# Mutational analysis of a minibinder modelled against FliN

The starting design is a 74-residue minibinder directed at the flagellar motor switch protein FliN from Hydrogenothermaceae.

Target sequence: MENQSINVETYPEEENGEKSLNQKEVEKRFEHLDLELLSDVNLRVHVEVGKVEKLFYDILKLKEGDVIKLDKNIEDYIDIYVNGHHFAIGEMVVVNEKYAIRVVDLV

Starting design: MVEFYFNGKLVGSAEIDEDGDLIFNNNEFGSYVRTIEEDDRTYTQYTLKIGDIELRITKPNDDDDRATLYVYLR

In silico complex, binder last:
Amino acid sequence: MENQSINVETYPEEENGEKSLNQKEVEKRFEHLDLELLSDVNLRVHVEVGKVEKLFYDILKLKEGDVIKLDKNIEDYIDIYVNGHHFAIGEMVVVNEKYAIRVVDLV
Amino acid sequence: MVEFYFNGKLVGSAEIDEDGDLIFNNNEFGSYVRTIEEDDRTYTQYTLKIGDIELRITKPNDDDDRATLYVYLR
């Protein structure tokens, strides 16, 4: 409900004024999990930036310097997967000259 | 033969076999091939990892010569 915890961070270069999920909201989402059982599990997170359909032969001819246009614009939501399962949607942002993901909603 | 470069360095290569499948020859990255099923079709999935970027190429195992290239960040 309130996102006024000490974890509210505003970066000068952030383009979106909306606050991300804070740590307590994430913990509530997972509160019914037995974390001790998860201590031996590797969680693989990957973010789908975009995709494109092409002739297979055209994909195999890609070389350094080629540009691949994807199906997503920079403002589009992106998909976040954990262990191959769709976990969340987010936005790509740049923080301190590095790529970052702001979680917008959980699936 | 198809060669894959990143920052001017060869990171992998592949050949296309008689069925149009990609056969990877140089494993400087964690590539592999597997079959997946979706919507009553089977697909061959090629995975190439280059630093923090993962490329997945999903090609149907039929006469369709179109494939989908996915770009992931890890």

The binder's eighth strand and the loop before it, Asp65 to Leu73, run along target residues Val47 to Phe56 and pair with them through backbone hydrogen bonds. Binder Arg66 forms a salt bridge with target Glu53. Binder Leu22, Tyr46, Ile57, Lys59 and Ala67 gather around Phe56 on a target helix.

Nothing was tested at the bench, so all structures and binding effects are model predictions. Each candidate is built on and compared with the template, the best design so far, and its mutations, all in the binder, are kept only if it improves on it.

## 1. E3N+K59W+A67L

According to the prediction, the E3N+K59W+A67L variant binds the target worse than the template. No reliable pose emerges, so its contacts cannot be read. Binder Lys59 and Ala67 both rest against target Phe56 in the template, and enlarging them together may crowd that site.

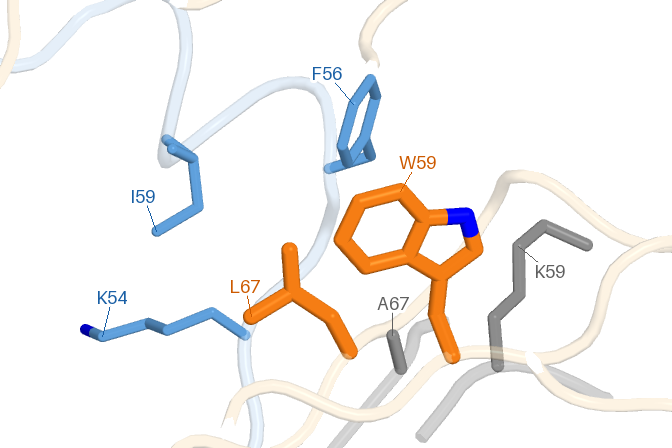
A67L and K59W near target Lys54, Phe56 and Ile59, with old side chains gray, new ones orange and target residues blue. Each close-up shows one of several predicted models, with close polar atoms joined by dashes; the text counts only contacts that most of the models share.

## 2. F6E+E15Y+I53F

The F6E+E15Y+I53F variant, modelled in complex with the target, is seemingly a stronger binder. Binder Ile53 has no lasting contact, whereas Phe53 packs against target Val49 and Tyr99. The pose shifts, and binder Leu73 trades target Val49 for Val47 and Tyr99. Binder positions 6 and 15 stay clear of the target, so the ring's reach into a hydrophobic patch is the likeliest cause. This candidate becomes the template.

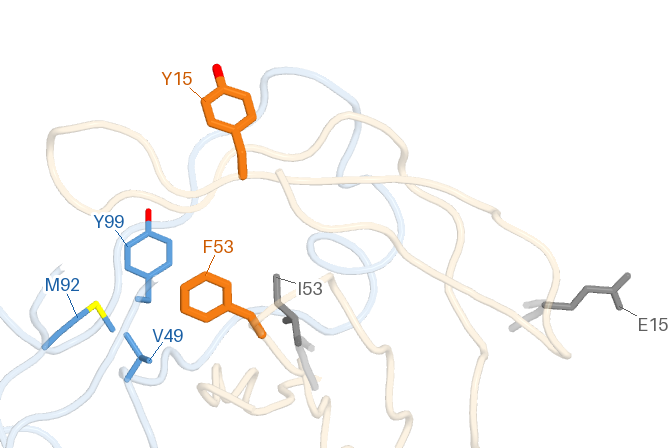
I53F and E15Y, with target Val49, Met92 and Tyr99.

## 3. F53I+T68S

The mutation set F53I+T68S is predicted to underperform the template. Restoring binder Ile53 removes the packing on target Val49 and Tyr99, and the pose shifts again. Binder Ser68 also gives up the contact that threonine makes with target Lys51. The result supports an aromatic residue at binder position 53 without isolating its effect.

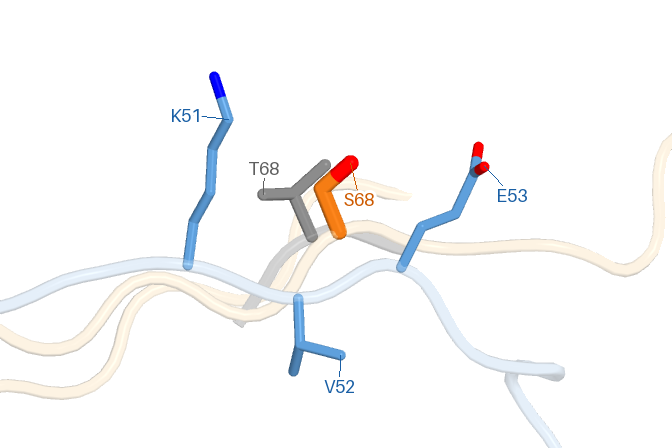
T68S, with target Lys51, Val52 and Glu53.

## 4. Y5D+F24L

The prediction has Y5D+F24L binding better than the template. Binder Phe24 has no stable contact, but Leu24 forms backbone hydrogen bonds with target Gly65 and Asp66 and packs on Ile68. Binder Asp21 and Leu22 gain contacts with target Lys69 and Ile68, respectively, while binder Asp5 remains off the interface. Engagement of a second target strand probably explains the gain, and both mutations enter the template.

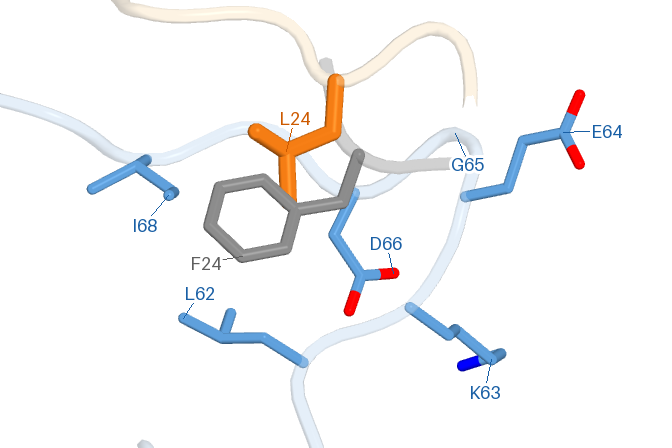
F24L beside the target segment Leu62 to Asp66 and Ile68.

## 5. V2P+D65E

In the modelled complex, V2P+D65E appears to bind about as well as the template, which is retained. Binder position 2 makes no persistent contact as valine or proline. Binder Glu65 keeps the hydrogen bond to target Phe56, as expected for a bond between backbones.

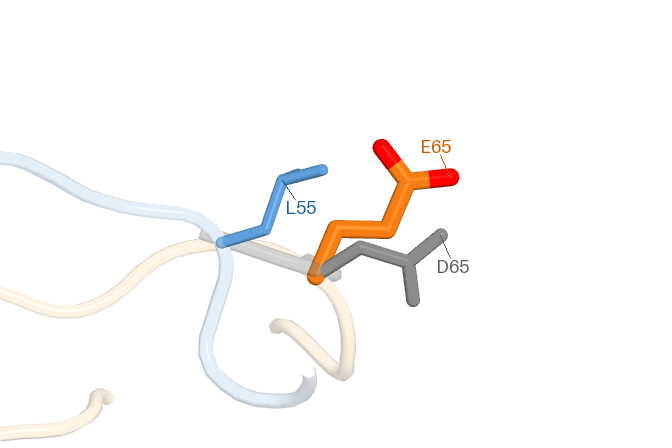
D65E, with target Leu55.

## 6. A67P+L69I

The pair A67P+L69I is predicted to fall far below the template, and it yields no dependable pose. In the template, binder Ala67 and Leu69 pair with the backbones of target Lys54 and Val52. Proline lacks an amide hydrogen and fits poorly within a strand, so it plausibly breaks this pairing. The branching of Ile69 may also disturb packing on target Val52 and Ile59.

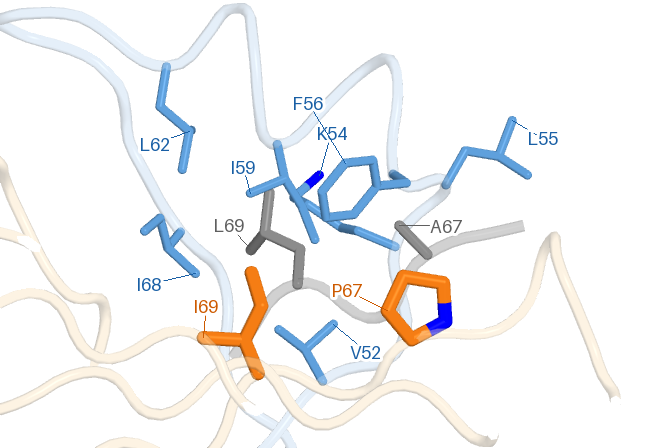
A67P and L69I among target Val52, Lys54, Phe56 and Ile59.

## 7. K59Q+A67I

According to the prediction, K59Q+A67I binds worse than the template. Binder Ile67 preserves the backbone bond to target Lys54 and adds packing on Ile59, but binder Gln59 loses the lysine's contact with target Phe56. That loss, or strain from added bulk at binder position 67, may outweigh the new packing.

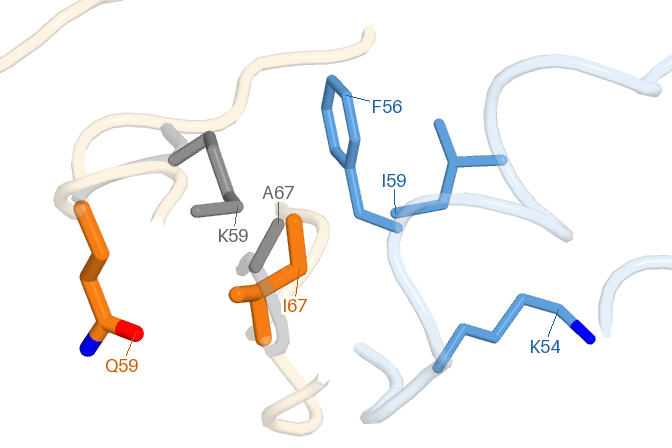
A67I and K59Q near target Lys54, Phe56 and Ile59, with the old binder laid onto the new pose.

## 8. L24F+I57T+Y72K

Modelled with the target, L24F+I57T+Y72K is seemingly a much stronger binder. The restored binder Phe24 keeps the leucine's backbone bonds and packing, and also reaches target Leu62, Lys63 and Glu64. Binder Asn27 gains a hydrogen bond to the backbone of target Glu64, and binder Phe29 packs on target Lys63.

Binder Thr57 still contacts target Phe56 and Ile59, while binder Lys72 only grazes the strand on which Tyr72 packed. Because Phe24 lacked steady contacts in the starting design, its value seems to depend on the rest of the binder. All three mutations are carried forward.

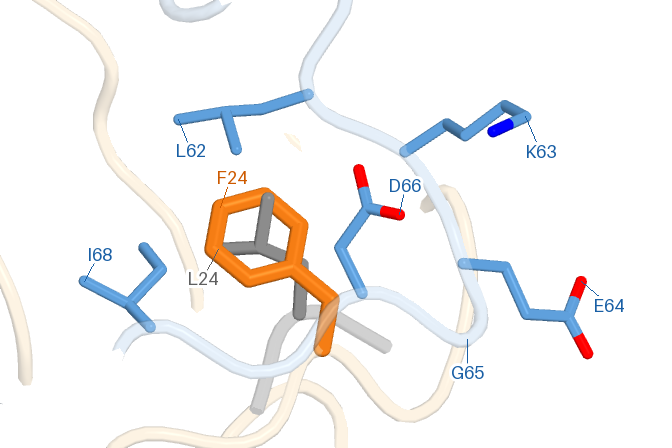
L24F, with target Leu62, Lys63, Glu64, Gly65, Asp66 and Ile68.

## 9. D21L+I23L+F24V

The set D21L+I23L+F24V is predicted to underperform the template by a wide margin. The new leucines keep their predecessors' contacts, but binder Val24 retains only target Ile68 and loses the backbone bonds to Gly65 and Asp66. Binder Asn27 and Phe29 also lose contacts with the target's Leu62–Glu64 loop, which valine is probably too short to cover.

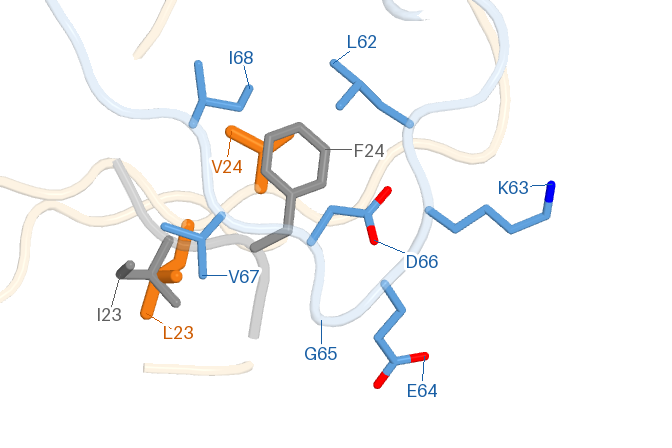
F24V and I23L along target Leu62 to Ile68.

## 10. I23V+T57I+K72Y

The prediction has I23V+T57I+K72Y binding far worse than the template. Binder Val23 and Ile57 keep the same partners, and binder Tyr72 recovers packing on target His46, Val47 and Glu48. However, binder Phe24 loses target Lys63 and Glu64, and the hydrogen bond from binder Asn27 disappears. Phe24 alone evidently does not secure this loop.

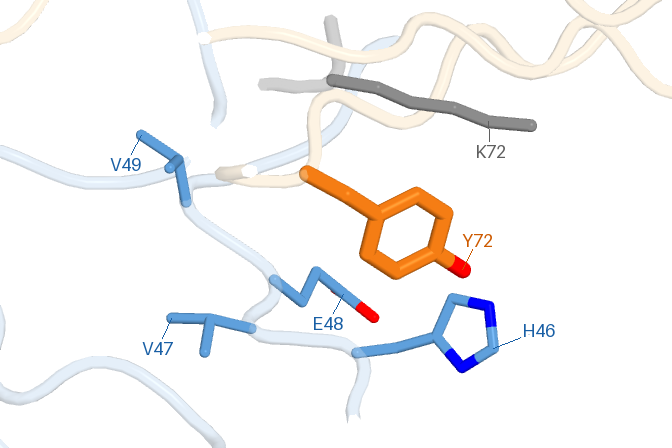
K72Y, with target His46, Val47, Glu48 and Val49.

## 11. D17R+E18W+K72H

In complex with the target, D17R+E18W+K72H is modelled as a much weaker binder. Binder positions 17 and 18 remain marginal, while binder His72 packs on target His46 to Glu48, as tyrosine does. The pose shifts, and the same loop contacts of binder Phe24 and Asn27 are lost. A ring at binder position 72 may favor a seating that loosens the loop, although neither ring is tested alone.

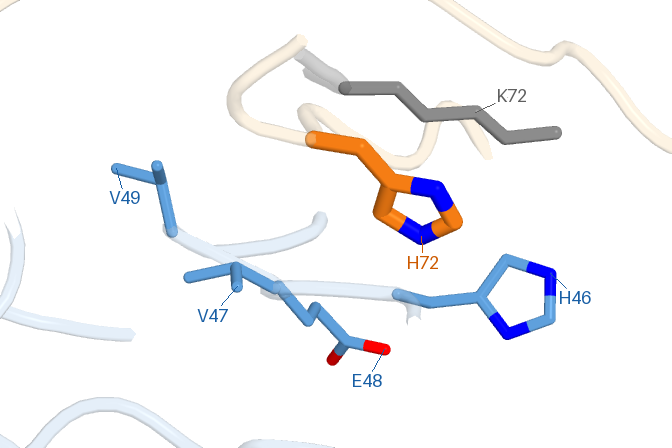
K72H against target His46 to Val49.

## 12. Y15M+D21Y

The pair Y15M+D21Y is predicted to rank far below the template. Binder position 15 still only brushes target Tyr99, and binder Tyr21 keeps target Val67 and Lys69. Backbone bonds to target Lys69 and Leu70 appear, while binder Phe24 loses target Glu64. The contacts hardly explain so large a drop, but removing a negative charge beside the target lysine may contribute.

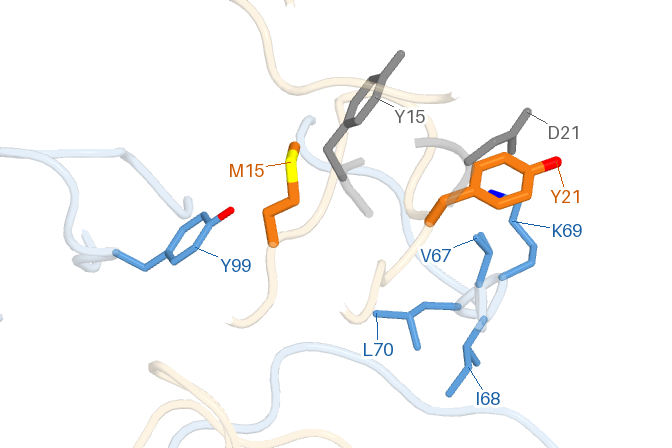
D21Y and Y15M, with target Val67 to Leu70 and Tyr99.

## 13. L10I+D21Y+F53Y

According to the prediction, L10I+D21Y+F53Y binds far worse than the template. Binder position 10 loses only a glancing contact, and Tyr21 again keeps its partners. Binder Tyr53 holds target Tyr99 but loses Val49, perhaps because a hydroxyl suits that nonpolar spot poorly. Binder Phe24 also loses target Lys63, Glu64 and the backbone bond to Asp66.

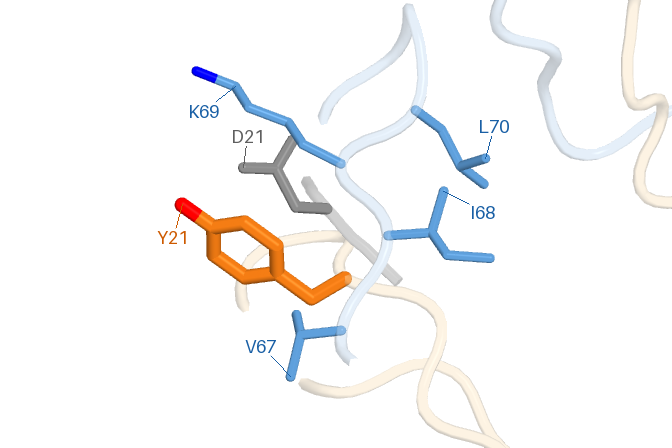
D21Y, with target Val67, Ile68, Lys69 and Leu70.

## 14. V2Y+N27F+F29W

The modelled V2Y+N27F+F29W variant is seemingly a much weaker binder. Binder Tyr2 loses the packing that valine has by now acquired on target Glu97 and Tyr99. Binder Phe27 contacts target Leu62 but cannot replace the asparagine's side-chain hydrogen bonding, and the bond to target Glu64 is gone. Binder Trp29 moves from target Lys63 to Ile59, and binder Phe24 loses Lys63 and Glu64. The larger rings appear to disrupt the fit around the loop.

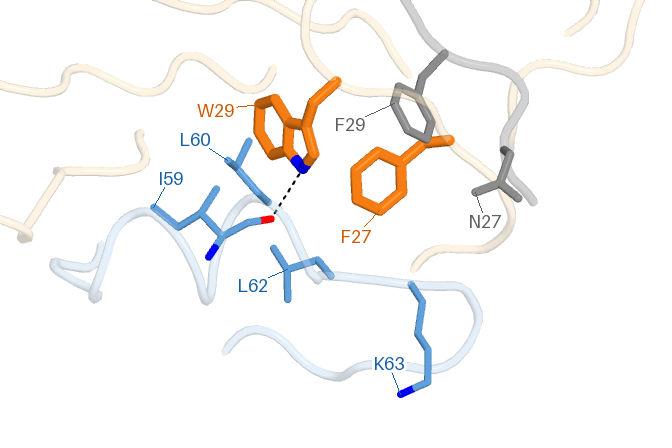
F29W and N27F near target Ile59, Leu60, Leu62 and Lys63, with the old binder laid onto the new pose.

## 15. Y15S+D21V

The set Y15S+D21V is predicted to underperform the template. Binder Ser15 stays peripheral, and binder Val21 keeps target Val67 but loses Lys69. Binder Phe53 and Val71 both release target Val49. The new backbone bonds to target Lys69 and Leu70 apparently do not compensate.

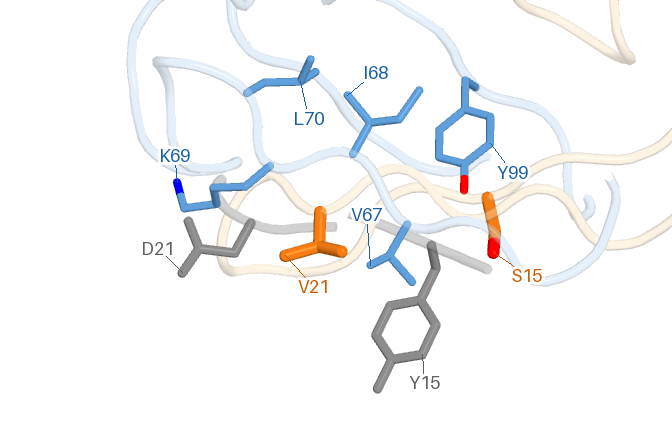
D21V and Y15S, with target Val67, Lys69, Leu70 and Tyr99.

## 16. D17P+D21E+F24A

The prediction has D17P+D21E+F24A binding far worse than the template. None of the new residues holds a contact, the pose shifts, and binder Leu22 loses its backbone bond and packing with target Ile68. Removing the ring at binder position 24 probably helps detach this edge, and keeping the charge at position 21 does not rescue it.

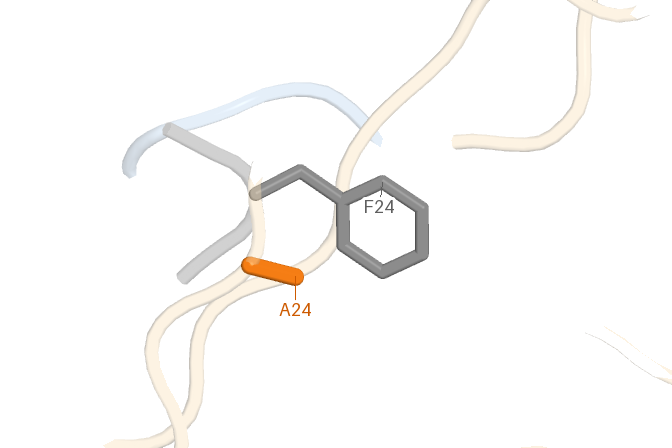
F24A, with the old binder laid onto the new pose and no target residue close enough to draw.

## Final design and target preferences

Candidate 8 is the best design, with a confidently modelled interface and predicted binding far better than at the start. Its net mutations are Y5D+F6E+E15Y+I53F+I57T+Y72K.

Final design: MVEFDENGKLVGSAYIDEDGDLIFNNNEFGSYVRTIEEDDRTYTQYTLKIGDFELRTTKPNDDDDRATLYVKLR

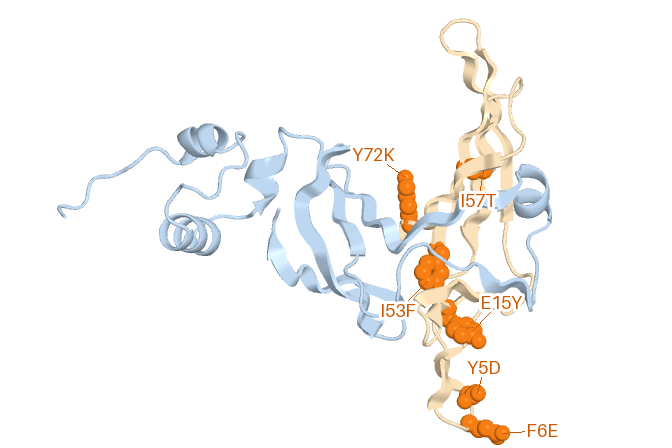
The whole final complex, with the target pale blue, the binder pale orange and side chains that differ from the start as orange spheres.

The predictions favor backbone pairing with two stretches of the target. Binder residues 65 to 73 follow target Val47 to Phe56, with a small Ala67 and hydrophobic Leu69, Val71 and Leu73. Binder Leu22 and Phe24 pair with target Gly65, Asp66 and Ile68.

Among binder side chains, the models favor Phe24 over the target's Leu62–Glu64 loop, supported by a hydrogen-bonding Asn27 and by Phe29. They also favor Phe53 against target Val49 and Tyr99, Lys59 against target Phe56, and Asp21 beside target Lys69. Binder Thr57 and Lys72 appear to belong with Phe24, although every preference here is inferred from combined mutations.

The predictions disfavor proline or added bulk at binder position 67, small residues at 24, larger rings at 27 and 29, and rings at 72. Extra contacts elsewhere bring no predicted benefit when the hold on the target's Leu62–Glu64 loop weakens.